Student: A methionine on one of this target's strands lies against the antibody, just after an aspartate and a glutamate. The target is a T9SS type A sorting domain-containing protein from Bacteroidota, or possibly one domain of it.

Its sequence is MFAKTKTTTFIDNLTVEVDDIVPSPLHVVLLSEDGKICCKTQKLISTASTSFCIEGLSELPYGVYTLQCIQGDEMVECKAVKRV

The starting Fv is VH: QVQLQESGPGLVKPSETLSLTCTVSGGSRRISYLFWGWIRQPPGKGLEWIGSIYSGETTYYNPSLKSRVTISVDTSKNQFSLKMNSMTAADTAVYYCARIRPYVPEDSNGGVTFAFDYWGQGTLVTVSS VL: QSALTQPPSVSGAPGQRVAISCTGSSANSIGGDAVHWYQQLPRTAPKLLIYGGSHRPSGVPDRFSGSQSGTSASLVITGLQPEDEADYFCQSYERSSRGHVFGTGTKVTVL

Computed backbone of the complex, before any changes:
């Protein structure tokens, strides 16, 4: 996978690790189980293998979330669980 | 530059299983990082989405067809496939495979959407005794 | 899941402007989600014509334009040409179900 979460659970932040660098911004979208957009951001990754942290998630309900990572015409999805 | 080609039988008997394969060539990095779909069109009628396979493993199906459809990927052959059980005359259609392209809107509230940016030429499947 | 509603047909003389609407049903609203458009020439596969509501892929003439407002989307063809005679479909994506919905289709006739 060209991107993944560092952990499969989170409380108030979620770290995304990127293995494949292309000259396109990394778009990241966090969805609730029913498809609502909880967070949307982008970052230009300019060096090999890097990470960044999505913050401000403490108010999200407990449950299963989907993280969508998009670069160019490629996308991967990761599951993450919001816990206490 | 991406090219898709459907292959499979053009005639299927009622109650039998349809099996179609889409071969992908040109332009693609890795088929497992791309999204693929199957769409059908009865003669003289509109387009109906059958199902999609995302990230090489995750599948989503049209609820009206879900009980009898399976989509899979063979990355070693650059192929993805459709199986549809219990075929009837109502399933007679042109079947298309397509690449699905993600689009991330620039507005802050828009989520990822998806379009079908490359299509195969289609294959007619007739369900007849 | 209901199809998106389009007029069955529209027509125009060469050089004229035609517009094709795409609206959600009570079961499937377009809302603010981007709509995509496809051209299907006779006996051919559909081709992506407009994506993300208004963007043209490379090779699509600028006489094709898309716009979207509220629960409705529109495809406009200006300077209508004989080769534009085709069926046109809109399509939306539903995030919660990860499903796709096509419009009912519009036949454009060039007089």
């Amino acid at each position: 996978m060209f991107a993944k979460t560092k952990t499969t659970t989170f409380i108030d932040n979620l770290t995304v690790e990127v293995d494949d660098i292309v000259p396109s911004p990394l778009h990241v979208v966090l969805l609730s189980e029913d498809g609502k957009i909880c967070c949307k951001t982008q970052k230009l990754i300019s060096t090999a293998s890097t990470s960044f942290c999505i913050e401000g998630l403490s108010e999200l309900p407990y449950g299963v979330y989907t993280l969508q990572c998009i670069q160019g015409d490629e996308m991967v999805e990761c599951k993450a669980v919001k816990r206490v | 530059q991406v090219q898709l080609q459907e292959s499979g039988p053009g005639l299927v008997k009622p109650s039998e299983t349809l099996s179609l394969t889409c071969t992908v060539s040109g332009g693609s990095r890795r088929i497992s990082y791309l999204f693929w779909g199957w769409i059908r069109q009865p003669p003289g009628k509109g387009l109906e989405w059958i199902g999609s396979i995302y990230s090489g493993e995750t599948t989503y199906y049209n609820p009206s067809l879900k009980s009898r459809v399976t989509i899979s990927v063979d990355t070693s052959k650059n192929q993805f496939s459709l199986k549809m059980n219990s075929m009837t005359a109502a399933d007679t259609a042109v079947y298309y495979c397509a690449r699905i392209r993600p689009y991330v809107p620039e507005d802050s509230n828009g989520g990822v959407t998806f379009a079908f940016d490359y299509w195969g030429q289609g294959t007619l499947v007739t369900v007849s005794s | 899941q209901s199809a998106l509603t389009q007029p069955p047909s529209v027509s125009g003389a060469p050089g004229q402007r035609v517009a094709i609407s795409c609206t959600g049903s009570s079961a499937n609203s377009i809302g603010g989600d981007a709509v995509h458009w496809y051209q299907q020439l006779p006996r051919t596969a559909p081709k992506l014509l407009i994506y993300g509501g208004s963007h043209r892929p490379s090779g699509v003439p600028d006489r094709f334009s898309g716009s979207q407002s509220g629960t409705s989307a529109s495809l406009v063809i200006t300077g209508l040409q004989p080769e534009d005679e085709a069926d046109y479909f809109c399509q939306s994506y539903e995030r919660s179900s990860r499903g796709h919905v096509f419009g009912t289709g519009t036949k454009v006739t060039v007089l």

How do we judge a mutant?

Tutor: We compare it with the parent, the best design so far. All structures and binding effects are computed, not measured. Antibody residues are marked VH or VL and numbered sequentially along each chain; unmarked residues are the target's.

Student: Take VH N109T+G110V with VL R95F. In CDR-H3, VH Asn109 grazes Ile37 and the VH Gly110 backbone hydrogen-bonds to Lys40. In CDR-L3, VL Arg95 rests on Ile37.

Tutor: Predicted binding is improved, and this becomes the parent. The VH contacts persist, while VL Phe95 settles against Leu31, Gly35 and Thr66. A ring plausibly suits that largely nonpolar patch, though the mutations share the credit.

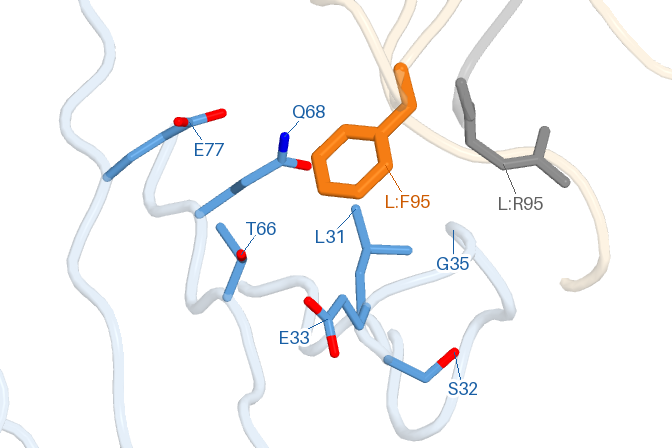
VL R95F near Leu31, Gly35 and Thr66, with old side chains gray, new ones orange and target residues blue. Throughout, dashed lines are the polar contacts of just the one model drawn; some don't hold up in repeat predictions, and the text doesn't count them.

Student: What about VH L34G+D107G+G111N? VH Leu34, in CDR-H1, lies against Asp73 and Glu74, the VH Asp107 backbone bonds to Lys40, and VH Gly111 skims Ile37.

Tutor: Predicted affinity falls. VH Gly107 keeps the backbone bond and VH Asn111 meets Ile37, but VH Gly34 loses touch with the target. That lost packing, or lost flexibility at VH 111, may be responsible.

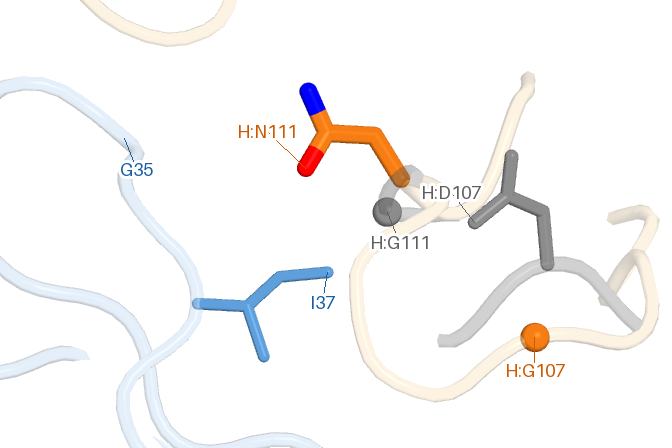
VH G111N and D107G, with Gly35 and Ile37.

Student: And VH L34R+G111I with VL F95H? That replaces the same leucine and glycine, plus the ring on Leu31, Gly35 and Thr66.

Tutor: Predicted binding is sharply reduced, even though VH Arg34 forms salt bridges with Asp73 and Glu74 and VH Ile111 leans on Ile37. VL His95 retains only Leu31. Exposed salt bridges may be poor compensation for a less well covered patch.

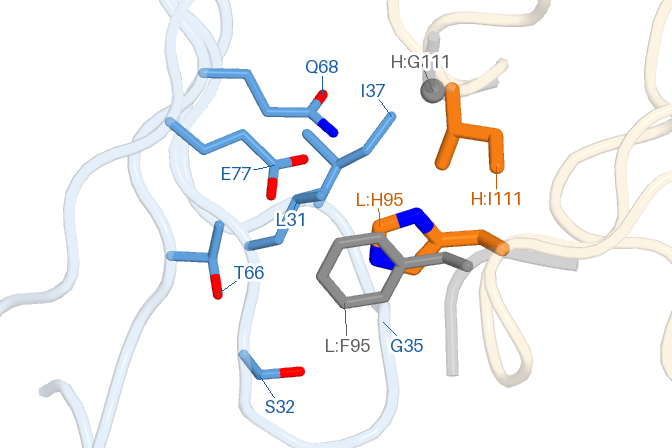
VL F95H and VH G111I, with Leu31, Gly35, Ile37 and Thr66.

Student: Consider VH V104Q with VL F95Y+R98L. VH Val104 touches His27 and Ile70, VL Phe95 covers the Leu31 patch, and VL Arg98 pairs with Glu77.

Tutor: The calculation strongly disfavors it and finds no reliable binding position, so there are no contacts to read. Leucine cannot form the salt bridge, and glutamine may suit Ile70 poorly.

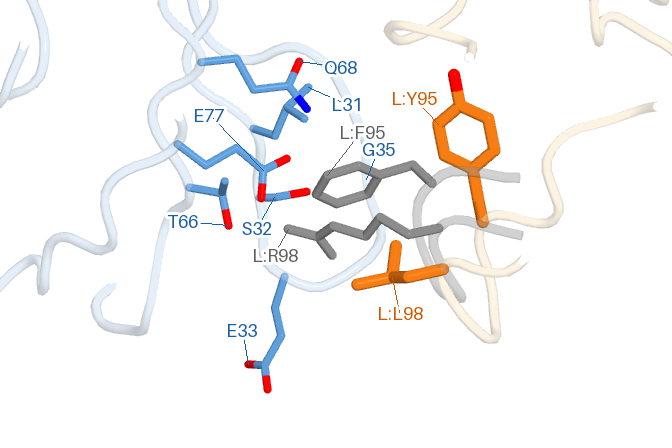
VL F95Y+R98L, with Leu31, Thr66 and Glu77.

Student: In CDR-H2, what does VH Y54L+S55N+E57R do? None of the old residues holds a steady contact.

Tutor: It is predicted to boost binding and becomes the parent. VH Asn55 hydrogen-bonds to the Met75 backbone, while the other two stay clear. That bond may help, as may swapping glutamate for arginine facing an acidic site.

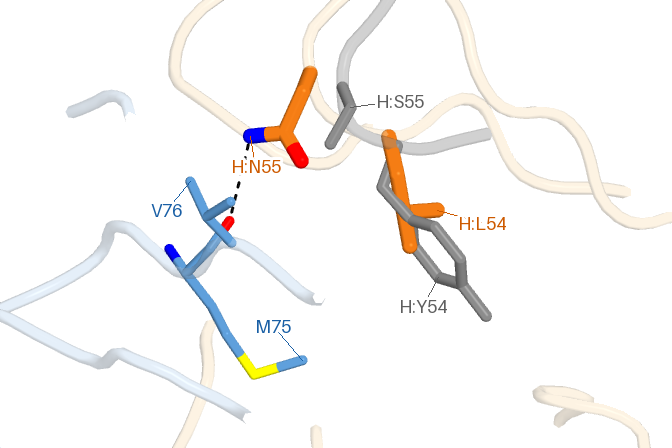
VH S55N and Y54L beside Met75 and Val76.

Student: Next is VH Y33V+D107E with VL F95Y. VH Tyr33 touches Phe2, Asp20 and Glu74 and hydrogen-bonds to Asp20. VH Asp107 holds Lys40 through its backbone, and VL Phe95 sits on its patch.

Tutor: Predicted binding is essentially unchanged, so the parent stays. VH Val33 keeps only Glu74, VH Glu107 preserves the backbone bond, and VL Tyr95 hydrogen-bonds to Thr66 while still covering Leu31 and Gly35. Losses and gains may cancel.

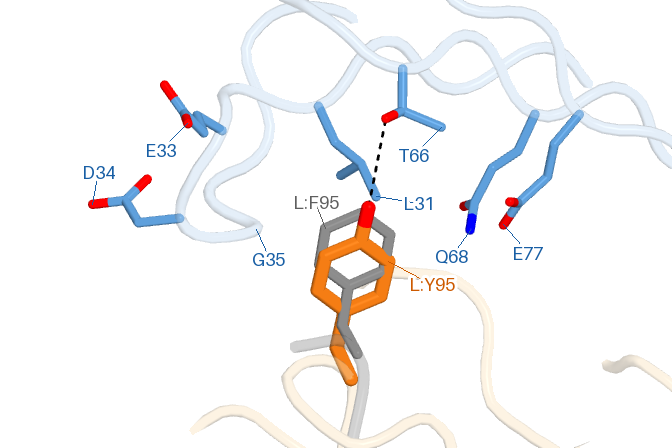
VL F95Y, with Leu31, Gly35 and Thr66.

Student: Suppose VL F95Y comes with VH F35Y+T109W instead. Besides the ring on Leu31, that changes VH Phe35, on Met75, and VH Thr109, which brushes Ile37.

Tutor: Predicted affinity again holds about level. VL Tyr95 bonds to Thr66, VH Trp109 still only brushes Ile37, and VH Tyr35 leaves Met75, which VH Leu54 now touches. Tyrosine seems acceptable at VL 95, pointing to its partners in the earlier large drop.

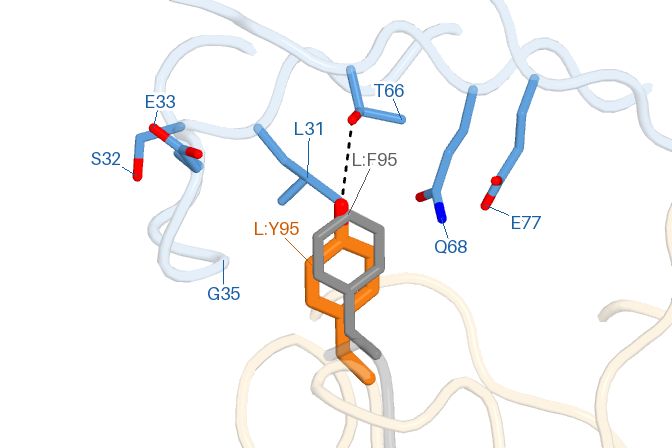
VL F95Y among Leu31, Gly35, Thr66 and Gln68.

Student: How about VH R99D with VL R98Y? These arginines form salt bridges with Asp73 and Glu77, respectively.

Tutor: Predicted affinity falls steeply. VL Tyr98 still touches and hydrogen-bonds to Glu77, but VH Asp99 has no lasting contact. Losing both charge pairs and putting an acid near Asp73 is the likely cost.

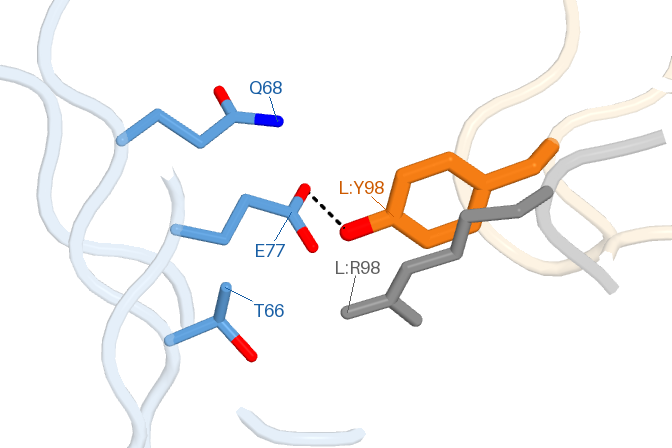
VL R98Y, with Thr66, Gln68 and Glu77.

Student: Then VH R99K+V104H+G111F? The old residues meet Asp73, His27 and Ile70, and, faintly, Ile37, in that order.

Tutor: Predicted binding is reduced. VH Lys99 keeps the salt bridge, VH His104 contacts Val29 and Ile70, and VH Phe111 reaches Gly35. However, VH Asp107 and Val110 lose their backbone bonds to Lys40, so the bulkier residues may shift the loop.

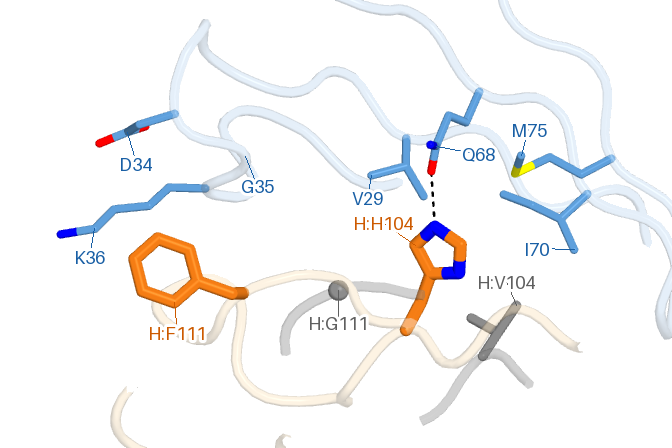
VH V104H and G111F, with Val29, Gly35 and Ile70.

Student: What happens with VH P102D+S108V+V112L? VH Pro102 nestles against Ile70, Asp73 and Met75, VH Ser108 grazes Ile37 and Lys40, and VH Val112 touches Ile70.

Tutor: This is predicted to diminish binding greatly, leaving no trustworthy model of the complex. Aspartate would bring charge to a greasy surface beside another acid and remove proline's rigidity, though the other mutations may contribute.

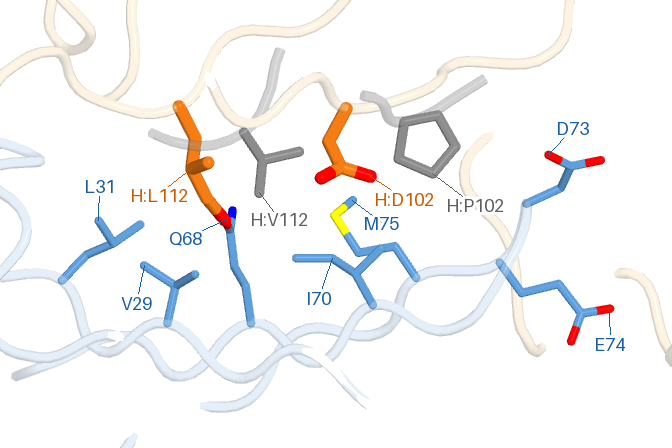
VH P102D and V112L, with Ile70, Asp73 and Met75.

Student: And VH Y60H+P102Q+V112E? The same proline and valine come off Ile70, and VH Tyr60 only just reaches Glu77.

Tutor: Predicted binding drops heavily here too, and the antibody's placement is uncertain. Polar side chains probably make poor partners for Ile70 and Met75.

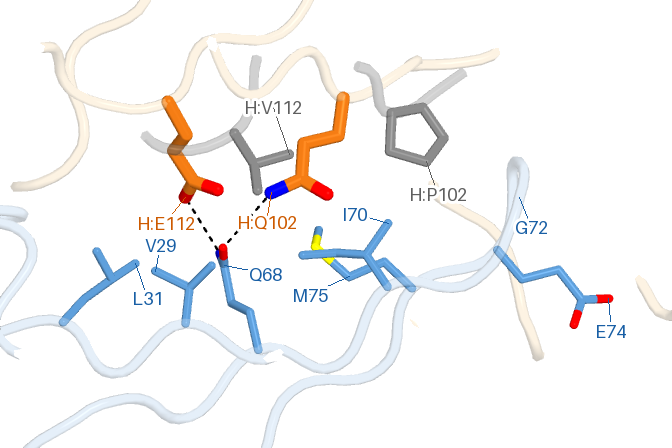
VH P102Q and V112E near Ile70 and Met75.

Student: Take VH Y33W+R99L with VL F95H. The parent's residues hold Phe2, Asp20 and Glu74, the Asp73 salt bridge, and the Leu31 patch, respectively.

Tutor: It is heavily disfavored by the calculation, with no dependable docking. Both an uncharged VH 99 and histidine at VL 95 are suspects, and the tryptophan's effect cannot be separated from theirs.

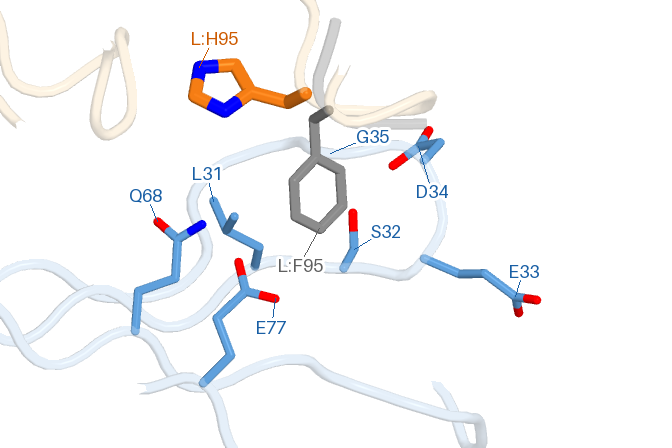
VL F95H, with Leu31, Asp34 and Gly35.

Student: What of VH P105Q+E106Y+D107Q? VH Pro105 and Asp107 bond to Lys40 through their backbones, and VH Glu106 skims it.

Tutor: Predicted affinity falls. VH Gln105 keeps its bond and VH Tyr106 touches and hydrogen-bonds to His27, but VH Gln107 and Val110 let go of Lys40. Removing a proline and two acids near that lysine may loosen the loop.

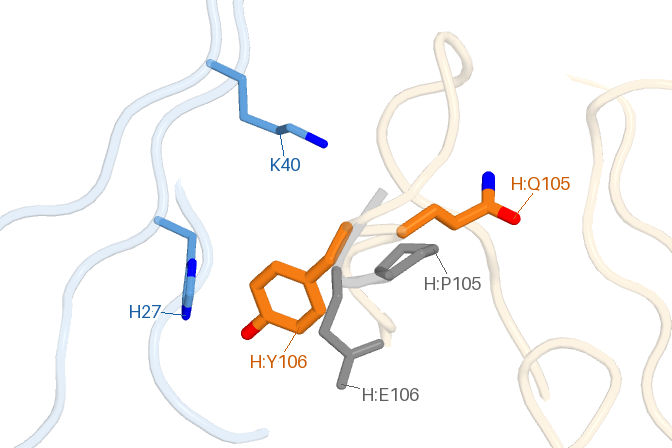
VH E106Y and P105Q, with His27 and Lys40.

Student: How does VH L34F+V104T fare? In this parent, VH Leu34 touches Asp73, and VH Val104 touches His27 and Ile70.

Tutor: The calculation sees little difference, so the parent stands. VH Phe34 spans Asp73 and Glu74, while VH Thr104 keeps only His27 and VH Phe35 slips off Met75. Added packing may offset what is lost.

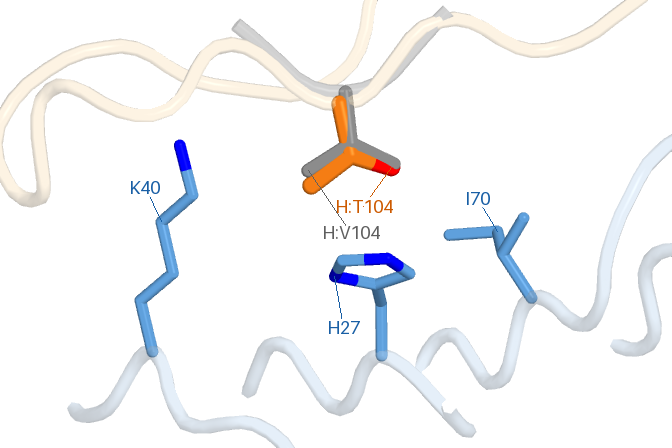
VH V104T, with His27, Lys40 and Ile70.

Student: And VH V104L+V112A? Both valines lie against Ile70, with VH Val104 also on His27.

Tutor: Predicted affinity rises, making this the parent. VH Leu104 stays on Ile70, and the VH Ala112 backbone hydrogen-bonds to Gln68. VH Glu106 takes over backbone bonding to Lys40 from VH Asp107 and Val110. Enlarging one side chain while shrinking the other may let the loop sit closer.

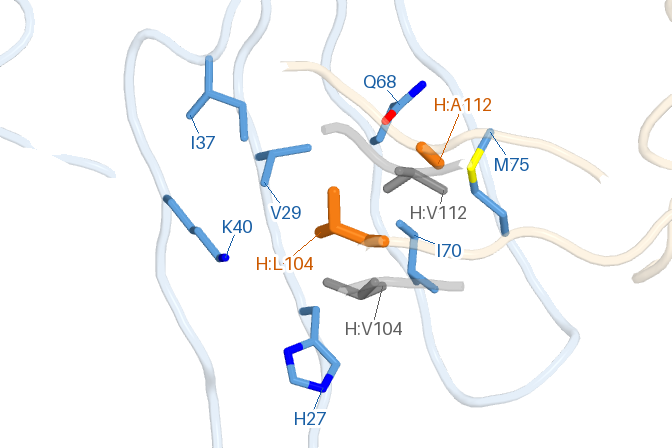
VH V104L+V112A, with Lys40, Gln68 and Ile70.

Student: Which design is best overall?

Tutor: That last mutant, whose predicted binding is far better than at the start, with a confidently modelled interface. It carries VH Y54L+S55N+E57R+V104L+N109T+G110V+V112A and VL R95F.

Its sequence is VH: QVQLQESGPGLVKPSETLSLTCTVSGGSRRISYLFWGWIRQPPGKGLEWIGSILNGRTTYYNPSLKSRVTISVDTSKNQFSLKMNSMTAADTAVYYCARIRPYLPEDSTVGATFAFDYWGQGTLVTVSS VL: QSALTQPPSVSGAPGQRVAISCTGSSANSIGGDAVHWYQQLPRTAPKLLIYGGSHRPSGVPDRFSGSQSGTSASLVITGLQPEDEADYFCQSYEFSSRGHVFGTGTKVTVL

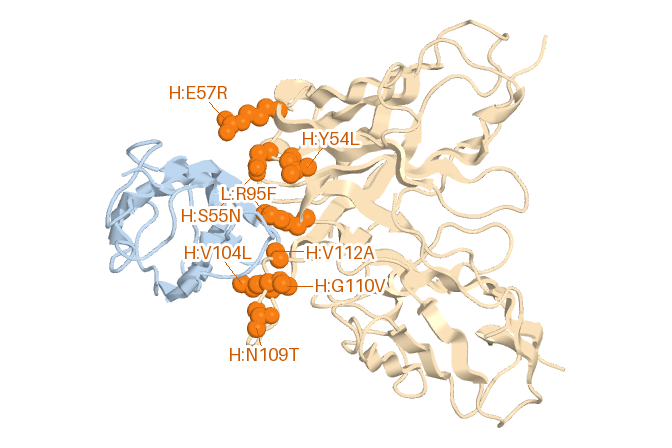
The final complex, with the target pale blue, the binder pale orange and side chains that differ from the start as orange spheres.

Student: So what does this target want from a binder?

Tutor: The predictions favor positive charges facing its acids: VH Arg99 at Asp73, VL Arg98 at Glu77, and VH Arg29, never varied, at Asp20 and Glu74. They favor nonpolar cover for Ile70 and Met75, from VH Pro102, Leu104 and Phe114, and phenylalanine or tyrosine at VL 95 over Leu31. Hydrogen bonds complete the modelled fit, from VH Asn55 to the Met75 backbone and from the CDR-H3 backbone to Gly35, Ile37, Lys40 and Gln68, with small residues at VH 111 and 112.

Disfavored mutants remove the charge at VH 99 or VL 98, replace VH Pro102 or Gly111, put large polar residues at VH 104 or histidine at VL 95, or trade the hydrophobic VH 34 for glycine or arginine. Since every mutant combines mutations, these are inferred preferences rather than isolated effects.